The target is glucose-6-phosphate isomerase from the Microgenomates group, and the sequence used here may represent a single domain of the enzyme.

Target sequence: MKLSLIRDLKSLRLVLKDPEAVGPDPAYWVFSEIGGLWNNITLIAPGNYNGEFPKTFGHYHETHVNEKIHVIEGKGVMLLQKRLVENGNPISEKIEEVICIKAKAGDEIIVPFEYGHSWYNTGDEPLILFDDWSAGHVPGDYKEIGRLQGMAYYITDNNGIDVLKNSNYTIVPQIKWLTVEEFSKRRLPK

The starting binder is a 63-residue minibinder that presents two helices to the target.

Starting sequence: KSREGEIQQIKDLIQAAKGVFKKARDKHPASDGSKESALKFNKEAIDELNKQIAEILDYYEKA

Predicted complex (target, then binder):
Amino acid sequence: MKLSLIRDLKSLRLVLKDPEAVGPDPAYWVFSEIGGLWNNITLIAPGNYNGEFPKTFGHYHETHVNEKIHVIEGKGVMLLQKRLVENGNPISEKIEEVICIKAKAGDEIIVPFEYGHSWYNTGDEPLILFDDWSAGHVPGDYKEIGRLQGMAYYITDNNGIDVLKNSNYTIVPQIKWLTVEEFSKRRLPK
Amino acid sequence: KSREGEIQQIKDLIQAAKGVFKKARDKHPASDGSKESALKFNKEAIDELNKQIAEILDYYEKA
Repeated sequence: MKLSLIRDLKSLRLVLKDPEAVGPDPAYWVFSEIGGLWNNITLIAPGNYNGEFPKTFGHYHETHVNEKIHVIEGKGVMLLQKRLVENGNPISEKIEEVICIKAKAGDEIIVPFEYGHSWYNTGDEPLILFDDWSAGHVPGDYKEIGRLQGMAYYITDNNGIDVLKNSNYTIVPQIKWLTVEEFSKRRLPK
Repeated sequence: KSREGEIQQIKDLIQAAKGVFKKARDKHPASDGSKESALKFNKEAIDELNKQIAEILDYYEKA
């Protein structure tokens, strides 16, 4: 097991709703080279960034491989988004679909490679995730998320879980809130 | 490194993370709204977690 990433607050500000927020620093840690069935651990601190829950930076996958994620500890929301495709090219500012999934310890989600995603810690305990991702990430996986100041929505704490559209996106559909079970039925393995 | 050693390293990490925030909650017993404010941003707990992560990694690097 190797500590492969420390996401400090300075780095996370690029994708925060409020870039000047005070909150957890570091926001999260990623551990790699675990071996076996699980390749990475992501540990996300509980807390708050001026109304936004702590989150991962968000990224797409340039490698067309699905990712399996287990929630080991805590609870959160997985935010997924799929870009519109024009003339064979994904258009980062234009979103075809946004899905949010509430998940807790024991849950398992398969992320289709077409969806970029970010995890939010919505609890008061650490959110701990295992994943089977082995292809690594290239700078292009994060580039458009950083340029657009995050995903198409920010997940906020407003007497419960709430959402705010990211105005840097030009087409943003309404969020589809799905359970883990409902989402799993959409993408059956062959 | 052995598979048993890797599993134990993962368990130590999970226990460290849970223990740090459990101690933070115990310092702020369930009573009122100040508990929620303290738990939303607990710099002391996060600083301690970061320290314990470094200690866990160092221990298993030397093993």

The site on the target combines largely nonpolar strand residues, including Trp29, Phe31, Ile41, Leu43 and Ile128, with loops containing Pro24, Pro46 and Pro126. Near these lie the terminal Met1 and the acidic Glu73, Asp124 and Glu125. All structures and effects described here are computed from models of the interface, not measured. Each step mutates the best binder so far, termed the parent sequence, and is compared with it.

The first step introduces K18H, and the predicted outcome is a large decline in binding. In the parent, Lys18 on the first helix forms a salt bridge with the target's Glu73. Histidine is shorter and mostly neutral, so it probably cannot maintain this pairing, although the variant has no reliable binding pose in which to check.

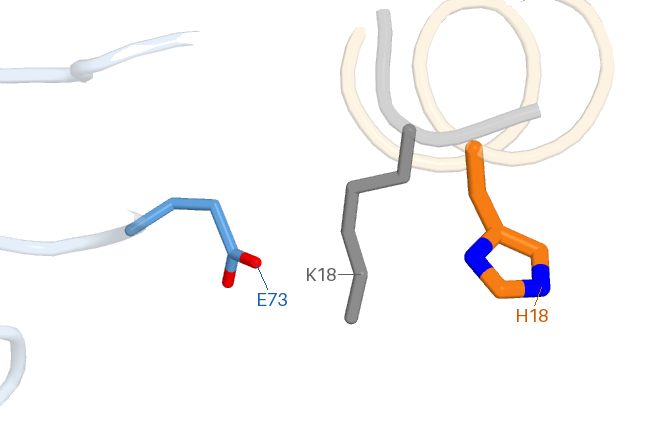
K18H overlaid on the parent pose near Glu73, with the old side chain in gray, the new one in orange and target residues in blue. Each close-up shows one of several predicted models, with close polar atoms joined by dashes; the text goes by what most predictions agree on, which may be fewer bonds.

For L49Y, the direction of predicted binding is steeply downward. Leu49, on the second helix, rests against the target's Trp29 and Leu43. The variant cannot be placed with confidence, and a plausible reading is that this nonpolar spot fits the shape of leucine but not a larger, hydroxyl-bearing ring.

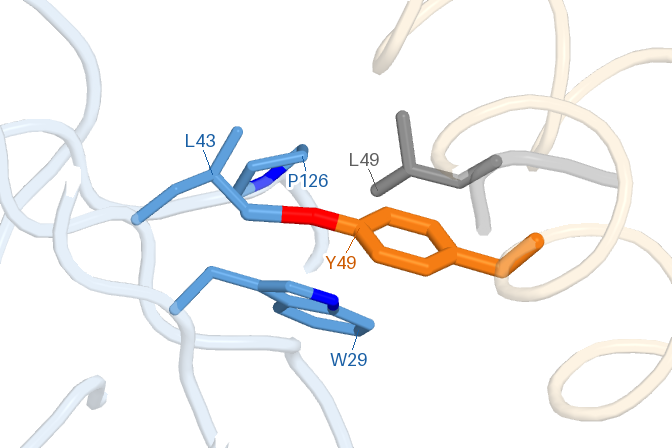
L49Y with the target's Trp29, Leu43 and Pro126.

The F21E/I53E mutations severely compromise predicted affinity. The binder's Phe21 normally covers Pro46 and Pro126 of the target, while its Ile53 meets Trp29 and Phe31. Both nonpolar patches would now face a carboxylate, which is costly to remove from water. No dependable pose emerges, and the two effects cannot be separated.

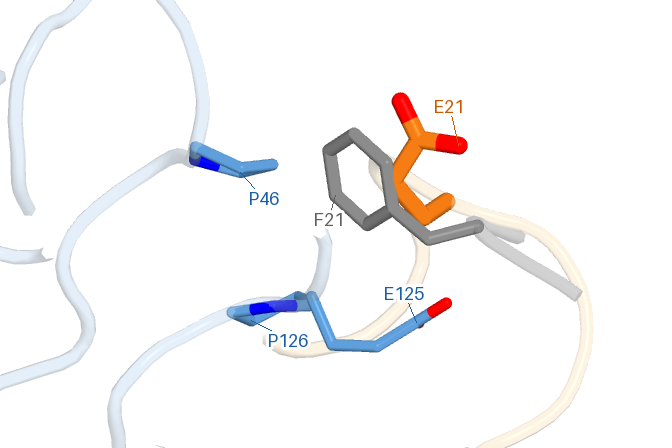
F21E with the target's Pro46, Glu125 and Pro126.

When I14E/I53Y is assessed, the variant is predicted to bind far less strongly than the parent sequence. Ile14 had touched the target's Ile128, and Ile53 the aromatic pair Trp29 and Phe31. A charge at the first position or extra bulk at the second could be responsible, but the modelled arrangement is too uncertain to say.

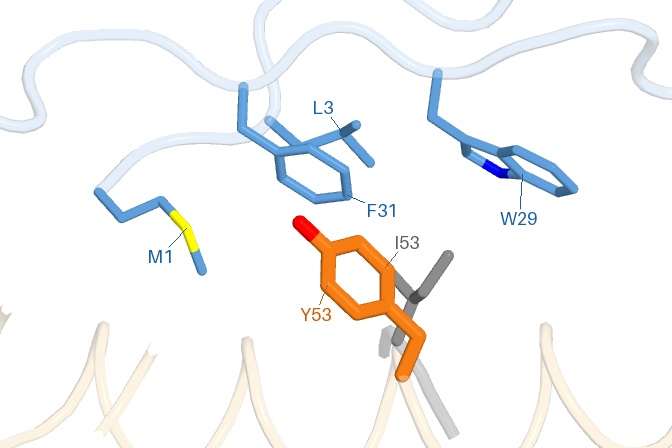
I53Y overlaid on the parent pose near the target's Met1, Leu3, Trp29 and Phe31.

Set against the parent, L13M binds much more weakly in the model. Leu13 sits among the target's Met1, Phe31, Ile41 and Leu43. Methionine is also hydrophobic, yet it yields no trustworthy complex, suggesting that the particular branched shape of leucine matters here.

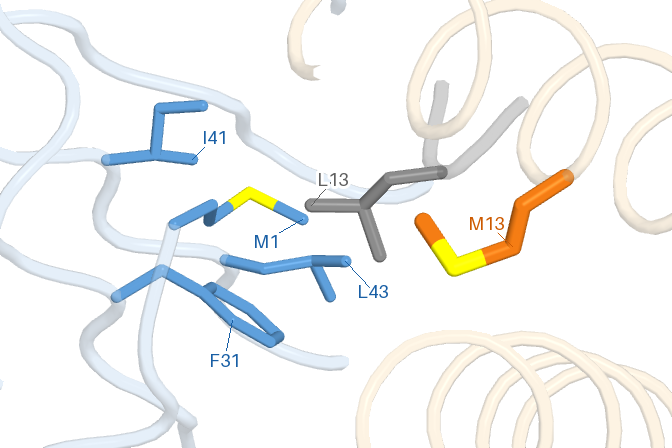
L13M overlaid on the parent pose among the target's Met1, Phe31, Ile41 and Leu43.

With R25V, the binder is expected to bind far less tightly. Arg25, late in the first helix, makes a salt bridge with the target's Glu125. Valine has neither the reach nor the polar groups to engage this acidic loop, which may explain why the variant finds no settled position.

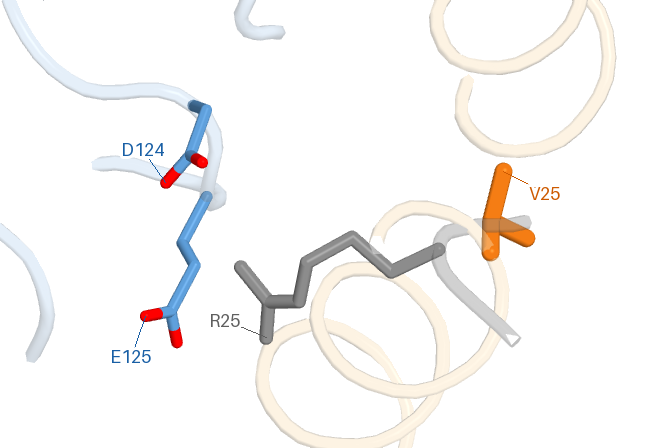
R25V overlaid on the parent pose near the target's Asp124 and Glu125.

The next step introduces R25W/L49F, and the result is a large fall in predicted binding. The binder shifts on the target: Trp25 lies against the target's Pro46 in place of the bridge to Glu125, and Phe49 makes no stable contact where leucine met Trp29 and Leu43. The binder's Ile46 and Leu57 also lose the target's Pro24 and Leu3, respectively. The larger rings thus appear to disturb the fit more than they add to it.

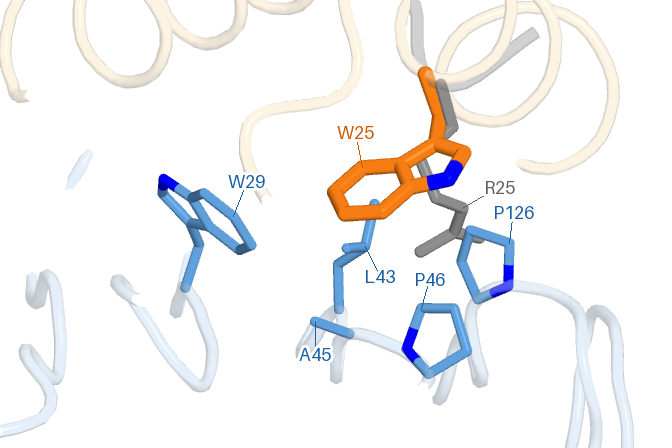
R25W, with the parent laid onto the new pose, near the target's Trp29, Leu43, Ala45, Pro46 and Pro126.

For L13I/F41M/I53L, computed binding moves sharply downward. Ile13 keeps the target's Met1, Phe31 and Ile41 but loses Leu43, and Met41 gives up the contacts that phenylalanine made with the target's Val22, Gly23 and Pro24. Leu53 retains both aromatic partners. New contacts from the binder's Glu6 to Gly35, and from its Asn42 to the Pro46 backbone, apparently do not compensate.

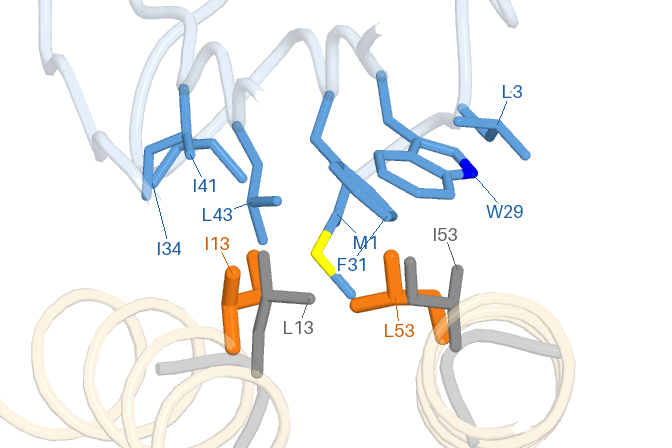
L13I and I53L near the target's Met1, Trp29, Phe31, Ile41 and Leu43.

The F21W/L49V mutations greatly reduce predicted affinity. Tryptophan enlarges the ring that lay against the target's Pro46 and Pro126, while valine shortens the side chain that reached its Trp29 and Leu43. Crowding at one site or a gap at the other is conceivable, but no credible pose is available to distinguish them.

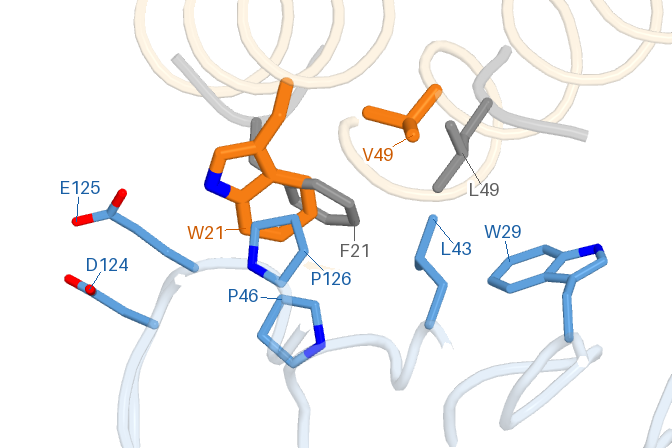
F21W and L49V overlaid on the parent pose near the target's Trp29, Leu43, Pro46 and Pro126.

On assessment, A17N/R25F/L49H is predicted to bind much less strongly than the parent. Asparagine replaces the small alanine beside the target's Pro126, phenylalanine removes the charge facing Glu125, and histidine brings a polar ring to Trp29 and Leu43. Each is a plausible mismatch, and the placement of the variant is unresolved. The parent is still the starting sequence.

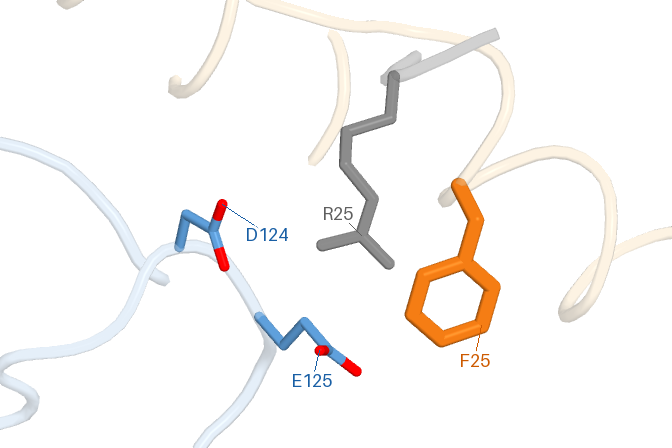
R25F overlaid on the parent pose near the target's Asp124 and Glu125.

Compared with the parent, A30L binds more tightly in the model. Ala30, at the end of the first helix, has no lasting contact with the target, whereas leucine just grazes the target's Pro46. This may extend the nonpolar interface a little, though so light a contact is at best a partial explanation. A30L is carried forward.

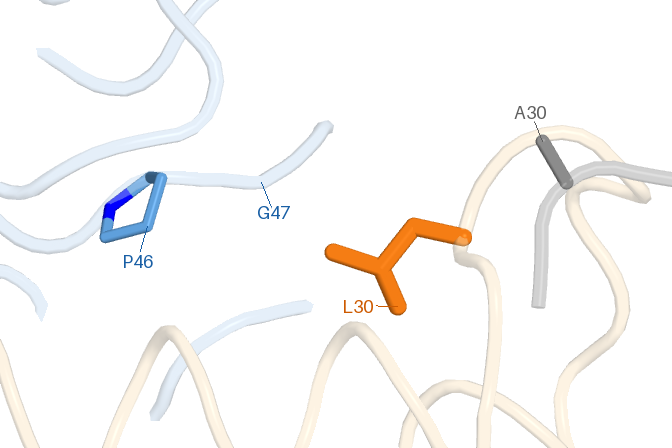
A30L, with the parent laid onto the new pose, near the target's Pro46 and Gly47.

With E6R/L39Q/N42M, binding is expected to be far less tight. In the new parent, Glu6 brushes the target's Gly35, Leu39 has no consistent partner, and Asn42 lies against the target's Pro24 while hydrogen bonding to the Gly23 backbone. A methionine side chain cannot donate that bond, but with three mutations and no reliable pose the cause stays open.

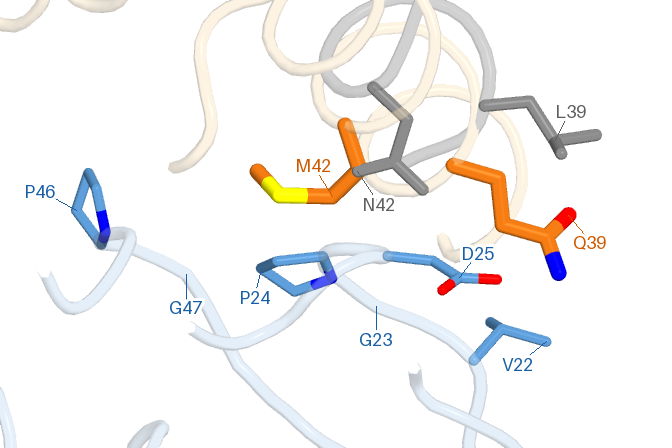
N42M and L39Q overlaid on the parent pose near the target's Val22, Gly23, Pro24 and Pro46.

The following step introduces E6R/Q9E, and the predicted outcome is a steep decline. One mutation reverses the charge beside the target's Gly35, and the other adds a charge where Gln9 touched the target's Met1. The variant is not convincingly docked, and these modest parent contacts do not explain so large an effect.

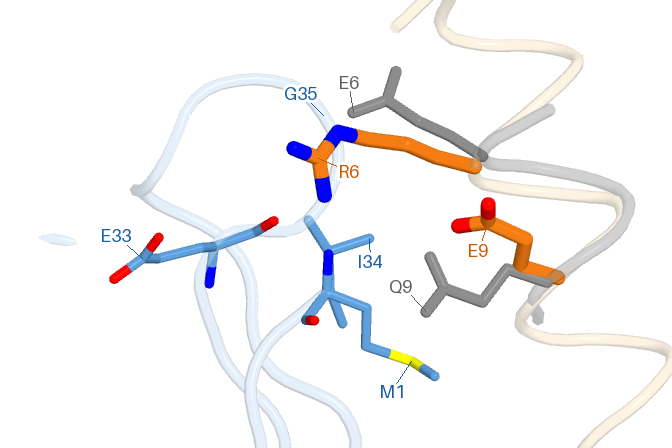
E6R and Q9E overlaid on the parent pose near the target's Met1, Glu33, Ile34 and Gly35.

For E6R/N42M, predicted binding runs strongly downward, without a well-defined pose. Leu39 is intact here, so L39Q is not needed for such a loss. Removing the Asn42 bond to the target's Gly23 may contribute. E6R is common to all three of these variants and is therefore suspect, although it is never tested alone.

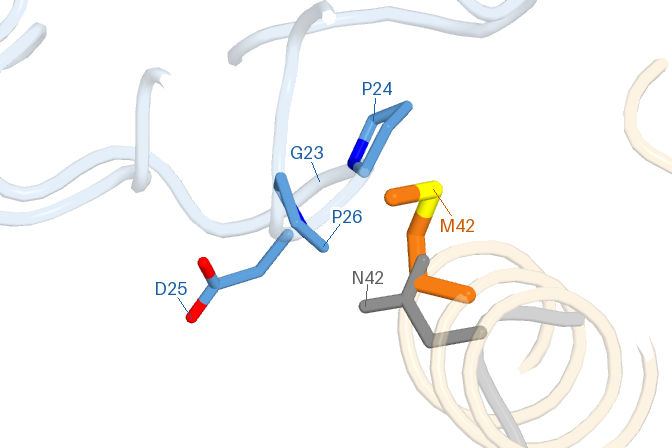
N42M overlaid on the parent pose near the target's Gly23, Pro24, Asp25 and Pro26.

The Q9E/H28Y mutations boost predicted affinity. Glu9 keeps the contact that glutamine made with the target's Met1 and adds a hydrogen bond to its backbone, for which a carboxylate is a good acceptor. Position 28 makes no persistent contact as either histidine or tyrosine. Elsewhere, the binder's Leu13 regains the target's Ile41, and Arg25 forms a salt bridge with the target's Asp124. The Glu9 bond is an attractive explanation, but the gain belongs to the pair, and both join the parent sequence.

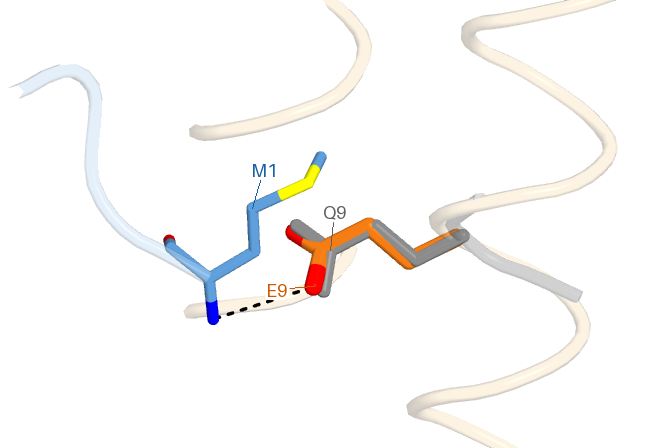
Q9E beside the target's Met1.

When P29A/E61D/A63L is evaluated, it is predicted to bind more strongly than the parent. None of these positions contacts the target steadily, before or after. The binder's Asn42 gains a hydrogen bond to the target's Pro46 backbone and leaves Pro24, while Arg25 loses its salt bridge with Asp124. The contacts do not account for the gain, which may reflect an indirect change in the binder's conformation. All three mutations are retained.

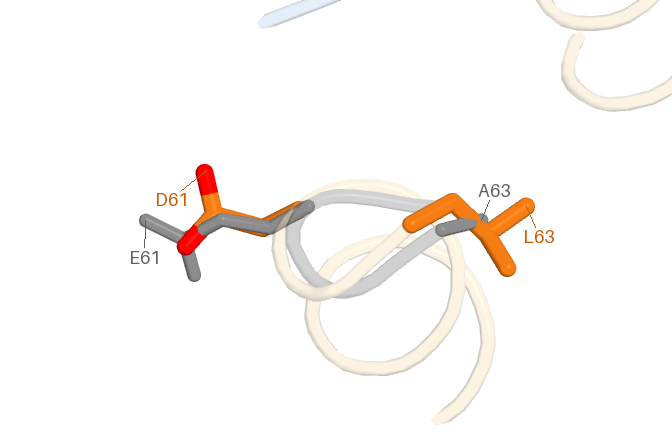
E61D and A63L, with no target residue close enough to be drawn.

Relative to this parent, A17L/K18M/N42R binds far more weakly in the model. Leucine adds bulk where Ala17 fits against the target's Leu43 and Pro126, methionine removes the charge paired with Glu73, and arginine replaces the compact donor to the Pro46 backbone. No secure pose results. The loss agrees with the earlier result for K18H, but cannot be assigned to one mutation.

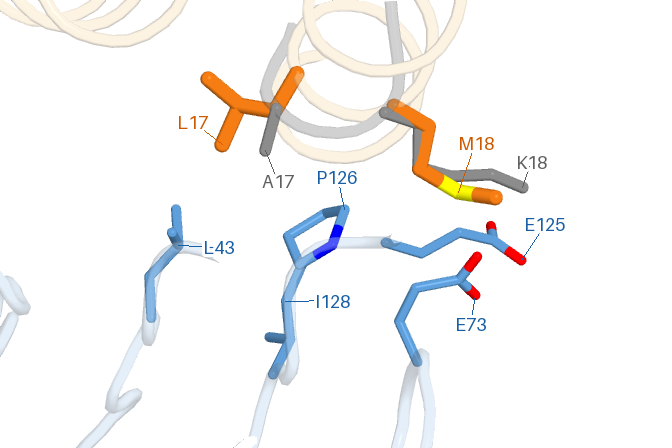
K18M and A17L overlaid on the parent pose near the target's Leu43, Glu73, Pro126 and Ile128.

With E9I, the binder is expected to bind less tightly. Isoleucine still touches the target's Met1 but cannot make the side-chain hydrogen bond to its backbone. The binder's Ile10, Leu13 and Leu57 also lose the target's Phe130, Leu43 and Met1, respectively. This single mutation supports the inference that Glu9 helps to seat the binder, and glutamate is kept.

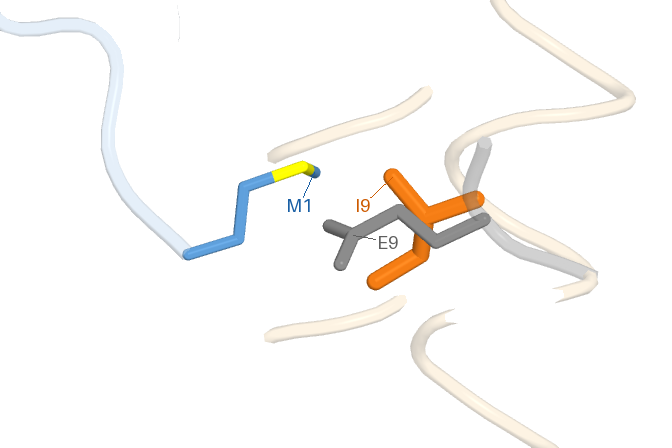
E9I beside the target's Met1.

The best design overall is therefore Q9E/H28Y/P29A/A30L/E61D/A63L. It has a confidently modelled interface and is predicted to bind far better than the starting binder.

Final sequence: KSREGEIQEIKDLIQAAKGVFKKARDKYALSDGSKESALKFNKEAIDELNKQIAEILDYYDKL

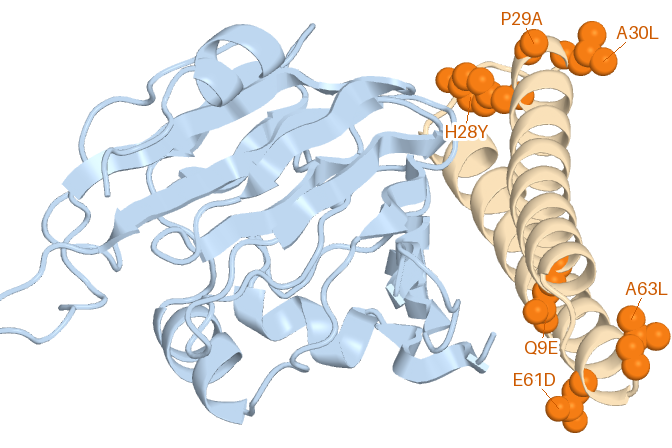
The final complex, with the target in pale blue, the binder in pale orange and the side chains that differ from the start as orange spheres.

For this target, the predictions favor a closely fitted hydrophobic core. Leucine is preferred at binder position 13, against the target's Met1, Phe31 and Leu43, and at position 49, against Trp29 and Leu43. Around these, the best model has isoleucines at 10, 14, 46 and 53, a small alanine at 17, and phenylalanine at 21 over the target's Pro46 and Pro126. Evidence for these surrounding positions comes only from combined mutations or modelled contacts.

At the rim, the predictions favor specific polar partners: Glu9 for the target's Met1 backbone, Lys18 for Glu73, and Arg25 for the acidic loop, where it finally bonds to the Asp124 backbone. The binder's Asn42 and Asn50 also hydrogen bond to the target, at the Pro46 backbone and Trp29. The predictions argue against charges or larger rings in the core, even conservative replacement of Leu13, removal of the long basic side chains at 18 and 25, and possibly arginine at 6. The computed gains come from steps that leave the core residues intact and alter the periphery, as with leucine at 30 and the combination that includes glutamate at 9.